# Antibody substitutions against a *Clostridium tagluense* acyl carrier-related protein

The target is the peptide maturation system acyl carrier-related protein of *Clostridium tagluense*.

Target sequence: MNLKRKSENMINTENILVEIFLKRANINFKDNFQLKKENLLGSKINIPVRELVLALFDVQEKFSISISSEILLSGKFNTFNNINNIVSVAINDKESC

Starting antibody Fv, with each chain numbered sequentially: VH: QVQLVQSGAEVKKPGSSVKVSCKASGYDITRFNMHWVRQAPGQGLEWMGWIQQKYGNIQYNEKFKGRVTITADKSTSTAYMELSSLRSEDTAVYYCARNLNGRYYWGQGTTVTVSS VL: DIQMTQSPSSLSASVGDRVTITCKASQNVFNRLAWYQQKPGKAPKSLISSASRLQSGVPSRFSGSGSGTDFTLTISSLQPEDFATYFCQQYWEFPFTFGQGTKVEIK

Modelled complex:
Amino acid sequence: MNLKRKSENMINTENILVEIFLKRANINFKDNFQLKKENLLGSKINIPVRELVLALFDVQEKFSISISSEILLSGKFNTFNNINNIVSVAINDKESC
Amino acid sequence: QVQLVQSGAEVKKPGSSVKVSCKASGYDITRFNMHWVRQAPGQGLEWMGWIQQKYGNIQYNEKFKGRVTITADKSTSTAYMELSSLRSEDTAVYYCARNLNGRYYWGQGTTVTVSS
Amino acid sequence: DIQMTQSPSSLSASVGDRVTITCKASQNVFNRLAWYQQKPGKAPKSLISSASRLQSGVPSRFSGSGSGTDFTLTISSLQPEDFATYFCQQYWEFPFTFGQGTKVEIK
């Protein structure tokens, strides 16, 4: 039996987010894993607000999801880790095809 | 029509492993989101983990990490959950479940009995 | 982990009664709360998602309410087929967790 859990050619949500934030924040979170918990607007990362808004649109487009205003107003779109959690749960709520 | 059919009941010795299968029919395996949930006799439900096939994401409940392996085989539209180092407290009904359009579809359950 | 606590653990009721089951999360789960019904020897059946969204094919006597940490499942007029165990589940944060269940029995 050929069991292919994370088989070759699969792209997980974290890798897609790494690409988005490389573009928007010029930070490779794969190489800088300690920054995944840091506030994106905080002094250690300090992404411009405009780029964070664009990252929000990139995330919604790339995963074909809509992030609710309730979640945004809660302030949870604020760290790489929190965003990865939001995306993972939102994909579970959506029809996979 | 989505239908999930699980493998049959198993009786296992402590220290061995069990591998439960869950075959999906009625949709494309590449869209496969599968949860694994267990229920000990007379007890509540316990989430073990999931696999999201489209993105290759796997998440485990930390309680089971190291003993649980969740996999999927695209060619057979089948998901698997393997639990190793079995103990008597692992005696339970094991369910696979998939969310489609906000509705969960559950397999029929697989009873695993761990006894000396 | 987010703990889900249901009340009561069991209750006895008659056909036609209004039944209320509560579920409390140890932290904010927003509206990411589901309700399930389970009969003996059967897999769970989804009733409610997103705290209040009735699933297709579920009778309208079932309703859900609440947000944040406090949630309620209500059966407005209990029917014979509603005697079962009910579970809440949060799906806001991994690991997803269930309440311990509420058994609804014939009085």
């Amino acid at each position: 039996m050929n069991l292919k859990r994370k088989s070759e050619n699969m792209i997980n949500t974290e890798n897609i987010l790494v690409e988005i934030f490389l573009k928007r924040a010029n930070i490779n979170f794969k190489d800088n894993f300690q920054l995944k918990k840091e506030n994106l607007l905080g002094s250690k990362i300090n992404i411009p607000v405009r780029e964070l808004v664009l990252a929000l649109f990139d995330v919604q487009e790339k995963f074909s999801i809509s992030i609710s205003s309730e979640i945004l107003l809660s302030g949870k779109f604020n760290t790489f880790n929190n965003i990865n959690n939001i995306v993972s749960v939102a994909i579970n709520d959506k029809e996979s095809c | 029509q989505v239908q999930l059919v699980q493998s049959g009941a198993e009786v296992k010795k402590p220290g061995s492993s069990v591998k439960v299968s869950c075959k999906a029919s009625g949709y494309d395996i590449t869209r496969f989101n599968m949860h694994w949930v267990r229920q000990a006799p007379g007890q509540g439900l316990e989430w073990m983990g999931w696999i999201q096939q489209k993105y290759g994401n796997i998440q485990y409940n930390e309680k089971f990490k190291g003993r649980v392996t969740i996999t999927a085989d695209k060619s057979t539209s089948t998901a698997y959950m393997e639990l190793s180092s079995l103990r008597s407290e692992d005696t339970a009904v094991y369910y696979c479940a998939r969310n489609l359009n906000g509705r969960y579809y559950w397999g029929q359950g697989t009873t695993v009995t761990v006894s000396s | 982990d987010i703990q889900m606590t249901q009340s009561p653990s069991s209750l006895s009721a008659s056909v036609g009664d209004r039944v209320t089951i509560t579920c409390k999360a140890s932290q904010n789960v927003f509206n990411r709360l589901a309700w399930y019904q389970q009969k003996p020897g059967k897999a769970p059946k989804s009733l409610i998602s997103s705290a209040s969204r009735l699933q297709s094919g579920v009778p309208s006597r079932f309703s859900g309410s609440g947000s944040g940490t406090d949630f309620t499942l209500t059966i407005s007029s209990l029917q014979p087929e509603d005697f079962a165990t009910y579970f809440c589940q949060q799906y806001w944060e991994f690991p997803f967790t269930f309440g311990q269940g509420t058994k609804v029995e014939i009085k």

All structures and outcomes here are computed predictions of the binding interface, not measurements.

## Light F30G

In the presence of light F30G, predicted binding to the target appears greatly enhanced. Light Phe30, in CDR-L1, rests against target Glu70 and Ser74, whereas glycine only grazes Glu70. The antibody shifts: light Trp92 now lies against Glu70, light Glu93 forms a salt bridge with target Lys76, and heavy Gln59 hydrogen-bonds to target Ser88. Some contacts go, including that of light Phe96 with target Val89.

A bulky ring against two polar residues may have been holding the antibody away from a better fit. This variant becomes the baseline.

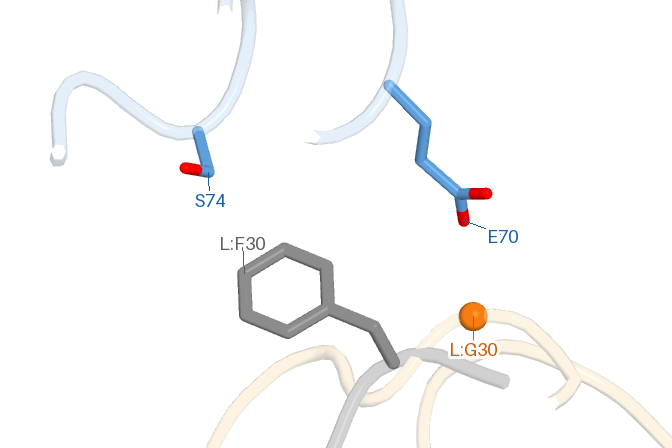
Light F30G near target Glu70 and Ser74, with the old side chain in gray, the new one in orange and target residues in blue. Each close-up shows one of several predicted models, with close polar atoms joined by dashes; the discussion ignores those that don't recur across predictions.

## Heavy N33F and light F94N

When heavy N33F and light F94N are assessed together, the variant is predicted to bind far less strongly than the baseline. Heavy Asn33, in CDR-H1, hydrogen-bonds to the backbone of target Asn92. Light Phe94, in CDR-L3, covers target Ser88 and Val89 while its backbone bonds to target Asn85.

The variant cannot be placed reliably on the target. One substitution removes a polar partner and the other a nonpolar cover, so either could be responsible. Neither is kept.

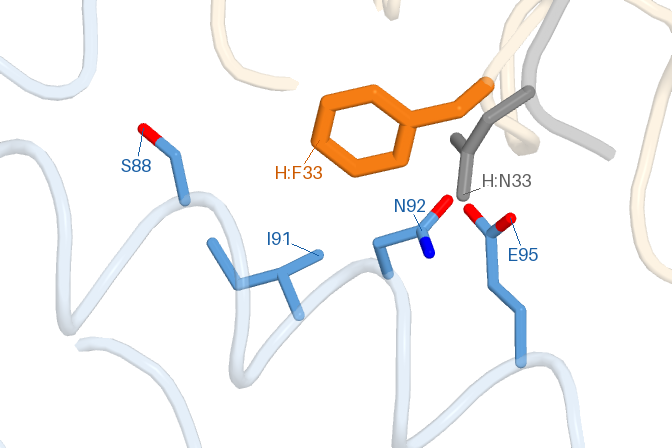
Heavy N33F with target Ser88, Ile91, Asn92 and Glu95.

## Heavy G56N

Heavy G56N is worth a look, because it improves predicted binding. Glycine at this CDR-H2 position scarcely reaches target Asn12, in a loop, while asparagine settles against it. Elsewhere, heavy Arg31 gains a salt bridge and a backbone hydrogen bond with target Glu95. Heavy Trp50 leaves target Ser88, and heavy Lys54 comes close to the like-charged target Lys94.

The added side chain and the new charge pair plausibly outweigh these costs. G56N joins F30G in the baseline.

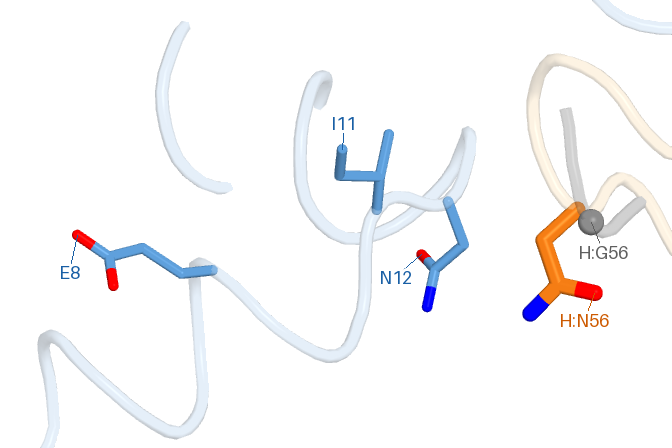
Heavy G56N with target Glu8, Ile11 and Asn12.

## Heavy Q52P

With heavy Q52P, modelled engagement of the target wanes sharply. Heavy Gln52, in CDR-H2, lies against target Ile91 and hydrogen-bonds to target Glu95. Proline makes no lasting contact, and both the heavy Arg31 salt bridge and the backbone bond from heavy Tyr55 to target Thr13 disappear.

Glutamine seems to suit this mixed surface, offering methylenes to the isoleucine and an amide to the carboxylate. Proline lacks that reach and may also distort the loop. Gln52 stays.

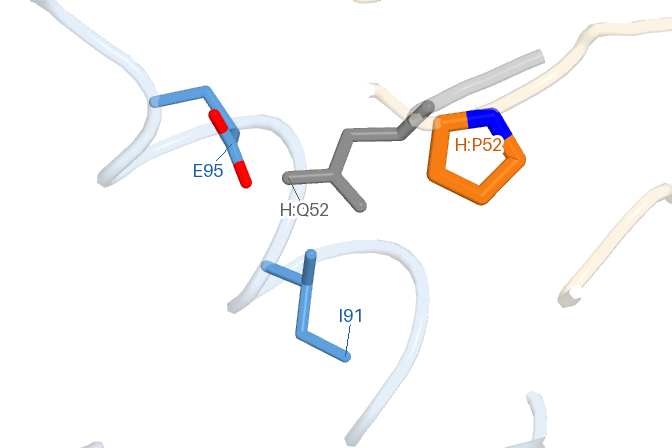
Heavy Q52P with target Ile91 and Glu95.

## Heavy Y55H

For the heavy Y55H variant, the predicted strength of binding shrinks greatly. Heavy Tyr55, in CDR-H2, nestles against target Ile16, Phe63 and Ile91 and hydrogen-bonds to the backbones of target Thr13 and Phe63. Histidine only brushes target Asn12, Thr13 and Ile91, and heavy Arg31 loses its hold on target Glu95.

The smaller, more polar ring probably cannot fill this hydrophobic patch. The baseline keeps tyrosine.

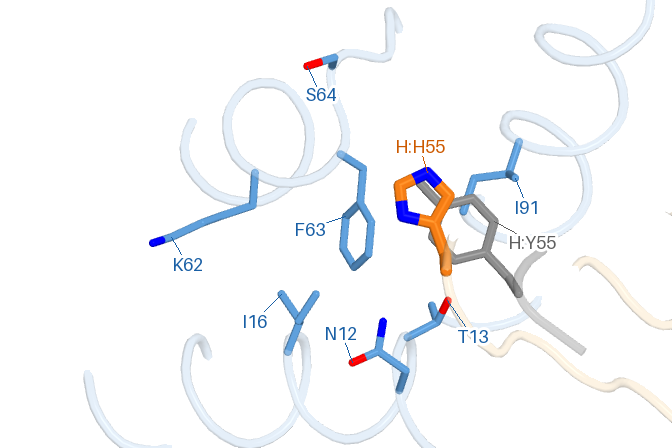
Heavy Y55H with target residues including Thr13, Ile16, Phe63 and Ile91.

## Heavy Q53A

What heavy Q53A does to predicted binding is weaken it greatly. Neither glutamine nor alanine at this CDR-H2 position touches the target consistently, so direct contacts do not explain the result.

Nearby, heavy Arg31 parts from target Glu95 and heavy Trp50 moves from target Ile91 to Ser88, while heavy Asn33 gains bonds to target Asn92. An indirect effect on the loop is possible. The substitution is dropped.

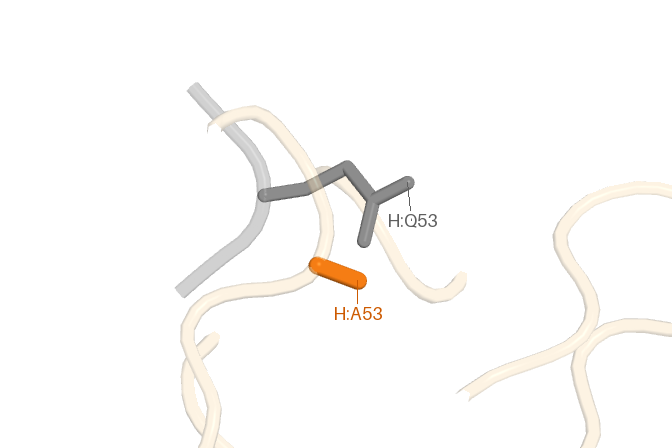
Heavy Q53A, with no target residue close enough to be drawn.

## Heavy Y55H and N101K

In the presence of heavy Y55H and N101K, predicted binding appears diminished. Heavy His55 again gives up the tyrosine's hydrophobic contacts, this time lying against target Ile11. In CDR-H3, the backbone bond from heavy Asn101 to target Glu95 becomes one from Lys101 to target Ser96. The heavy Arg31 salt bridge is lost.

The decline is smaller than with Y55H alone, which suggests that lysine offsets some of the damage. The baseline is unchanged.

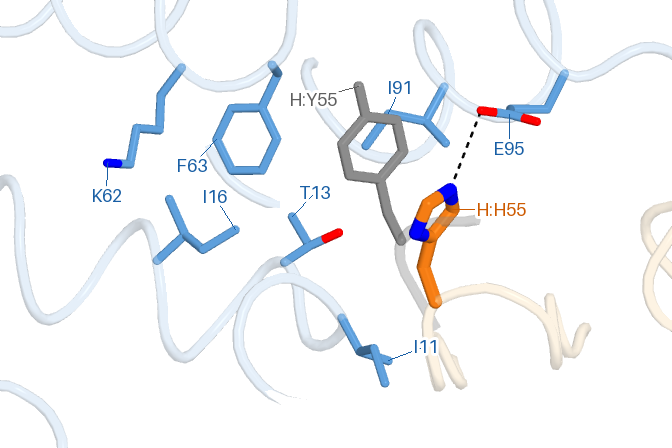
Heavy Y55H with target residues including Ile11, Ile16, Phe63 and Ile91.

## Light F96S

Assessed for binding to the target, the light F96S variant is predicted to hold far less strongly than the baseline. Light Phe96, in CDR-L3, has only glancing contact with target Val89 and Asn92, and serine has none that lasts. Heavy Arg31 also loses its salt bridge.

Such faint contacts hardly account for so large an effect. This position commonly sits where the heavy and light domains meet, so the ring may support the binding surface from beneath. Phe96 is retained.

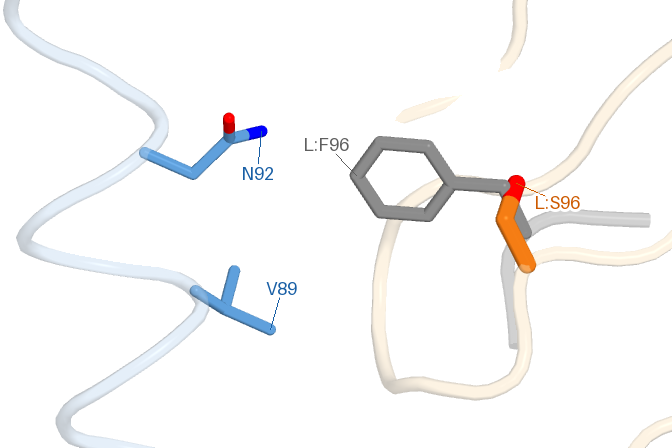
Light F96S with target Val89 and Asn92.

## Light Y91F

Light Y91F is worth a look, because it severely impairs predicted binding. Light Tyr91, in CDR-L3, just reaches target Val89 and Asp93. With phenylalanine, no dependable arrangement of the complex emerges.

Only a hydroxyl is removed, and the contacts do not reveal why it matters. It might help organize the neighboring loops or suit the polar surroundings of Asp93. Tyr91 stays.

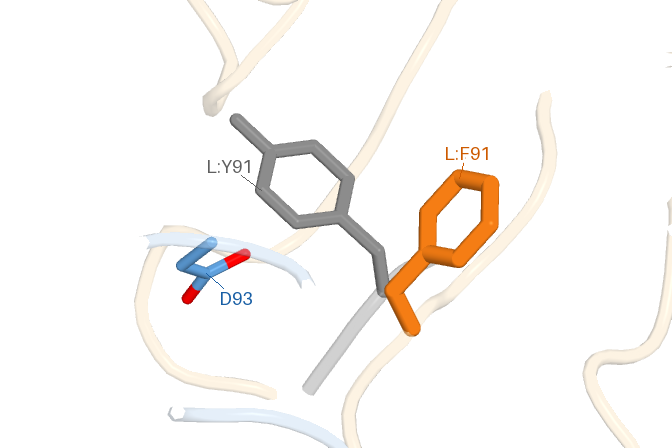
Light Y91F with target Asp93.

## Heavy G102A

Modelled engagement of the target by the heavy G102A variant wanes steeply. Heavy Gly102, in CDR-H3, skims target Glu95 and Ser96. Alanine gains a backbone hydrogen bond with Ser96, but heavy Arg31 releases Glu95 and heavy Trp50 leaves target Ile91.

Glycine allows backbone angles that alanine disfavors, so the added methyl may reshape the loop, gaining a local bond at a wider cost. The baseline keeps glycine.

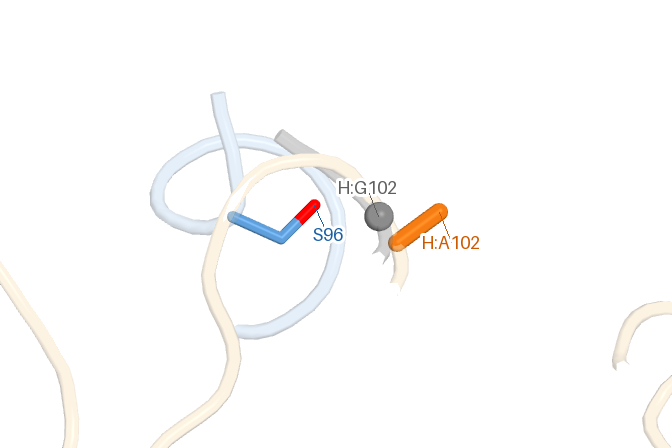
Heavy G102A with target Ser96.

## Heavy N99T

For the heavy N99T variant, the expected strength of binding shrinks drastically. Heavy Asn99, in CDR-H3, hydrogen-bonds to both the side chain and the backbone of target Asn92 and lies against target Glu95. The threonine variant cannot be positioned with confidence.

Although also polar, threonine is shorter and branched, and probably cannot reproduce the amide's bonding geometry. Asn99 remains.

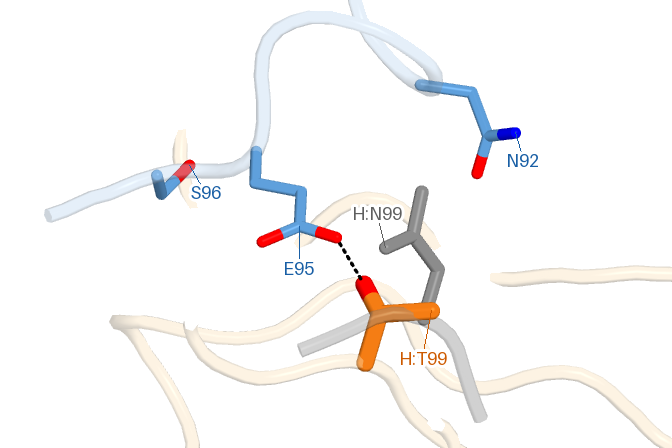
Heavy N99T with target Asn92, Glu95 and Ser96.

## Heavy N56V

What heavy N56V does to predicted binding is leave it about as it is. Valine rests against target Asn12 just as asparagine does.

Together with G56N, this suggests that the position benefits from a modest side chain but has no need of an amide. With no clear gain, the baseline keeps Asn56.

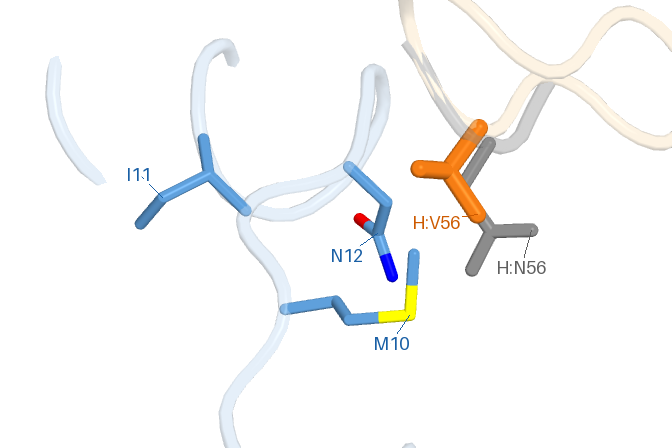
Heavy N56V with target Met10, Ile11 and Asn12.

## Heavy Y104M

In the presence of heavy Y104M, modelled binding appears diminished. Heavy Tyr104, in CDR-H3, hydrogen-bonds to target Asn92, whereas methionine makes no steady contact. Heavy Asn99 and Gly102 gain contacts with target Ser96, but the heavy Arg31 salt bridge breaks.

Methionine has no hydroxyl to offer Asn92, which likely contributes to the loss. It is not carried forward.

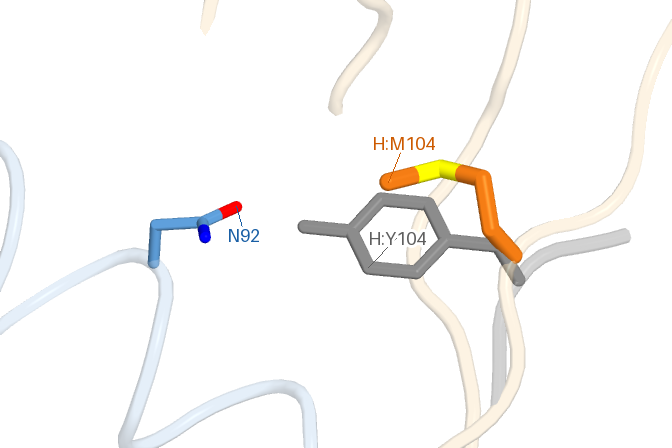
Heavy Y104M with target Asn92.

## Light E93D and F94Y

With light E93D and F94Y assessed together, the variant is predicted to bind much less strongly than the baseline. In CDR-L3, light Glu93 pairs with target Lys76 and light Phe94 covers target Ser88 and Val89. The variant yields no trustworthy model of the complex.

Aspartate may be too short for the salt bridge, or the tyrosine hydroxyl may crowd the target helix. These effects cannot be separated, and neither substitution is kept.

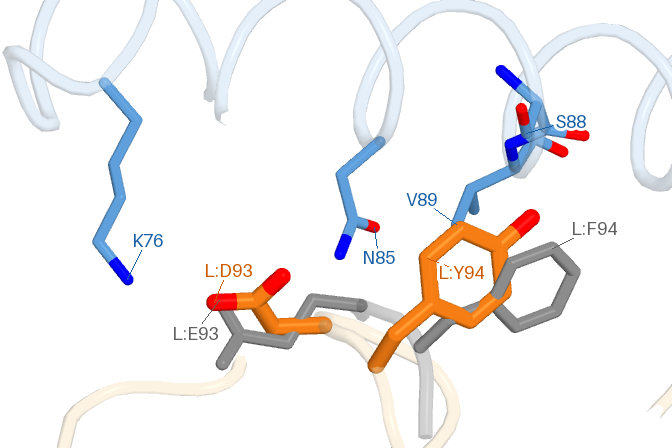
Light E93D and F94Y, laid onto the baseline's pose, with target Lys76, Asn85, Ser88 and Val89.

## Heavy K54S and N101K

The pairing of heavy K54S and N101K is worth a look, because it improves predicted binding. Heavy Lys54, in CDR-H2, sits near target Lys94, while serine makes no lasting contact and removes the like charge. Heavy Lys101 preserves the asparagine's backbone bond with target Glu95. Heavy Asn33 gains a hydrogen bond to Glu95 and heavy Tyr55 one to Lys94. Heavy Arg31 loses its bond to the Glu95 backbone but keeps the salt bridge.

Relief of repulsion is a plausible cause, and the Y55H comparison hints that Lys101 helps too. Neither is tested alone on this baseline, so the gain belongs to the pair. Both are kept.

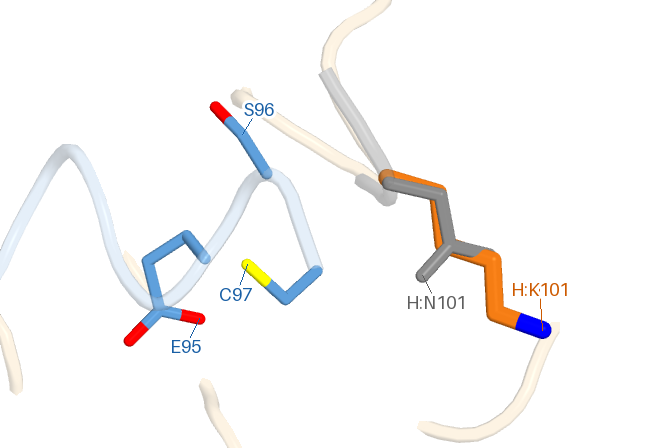
Heavy N101K with target Glu95, Ser96 and Cys97.

## What the target wants from a binder

The best design combines light F30G with heavy K54S, G56N and N101K. Its interface is confidently modelled, and it is predicted to bind far better than the starting antibody.

Final sequence: VH: QVQLVQSGAEVKKPGSSVKVSCKASGYDITRFNMHWVRQAPGQGLEWMGWIQQSYNNIQYNEKFKGRVTITADKSTSTAYMELSSLRSEDTAVYYCARNLKGRYYWGQGTTVTVSS VL: DIQMTQSPSSLSASVGDRVTITCKASQNVGNRLAWYQQKPGKAPKSLISSASRLQSGVPSRFSGSGSGTDFTLTISSLQPEDFATYFCQQYWEFPFTFGQGTKVEIK

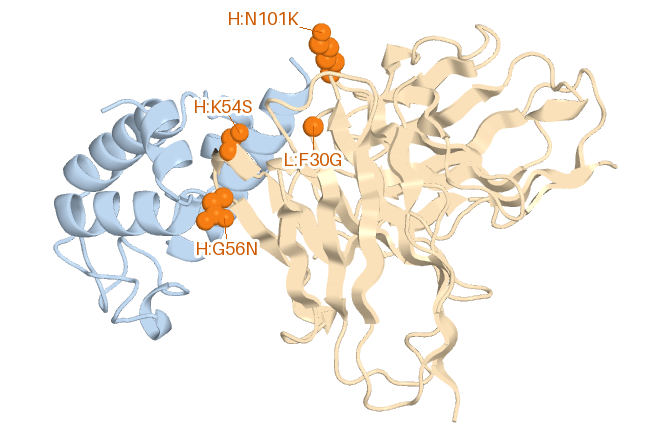
The final complex, with the target in pale blue, the antibody in pale orange and side chains that differ from the start as orange spheres.

The predictions favor a binder centered on the helical stretch from target Asn85 to Ser96. Target Asn92 calls for well-placed hydrogen-bonding groups, supplied by heavy His35, Asn99 and Tyr104. Target Glu95 suits the amides of heavy Asn33 and Gln52 and the positive charge of heavy Arg31. That salt bridge is lost in every weaker variant that can be confidently modelled, though this does not prove it is the cause.

The hydrophobic surfaces favor large aromatics: heavy Tyr55 at target Phe63 and Ile91, heavy Trp50 at Ile91, light Trp92 at target Ile71, and light Phe94 at target Ser88 and Val89. Toward the edges, light Glu93 and Arg32 complement target Lys76 and Asp93, and either asparagine or valine at heavy 56 serves target Asn12.

The predictions argue against a bulky ring at light 30, histidine at heavy 55, proline at heavy 52 and, more tentatively, a positive charge beside target Lys94. They also favor retaining heavy Gln53 and Gly102 and light Tyr91 and Phe96, where the replacements tried are costly even though the original residues make little direct contact.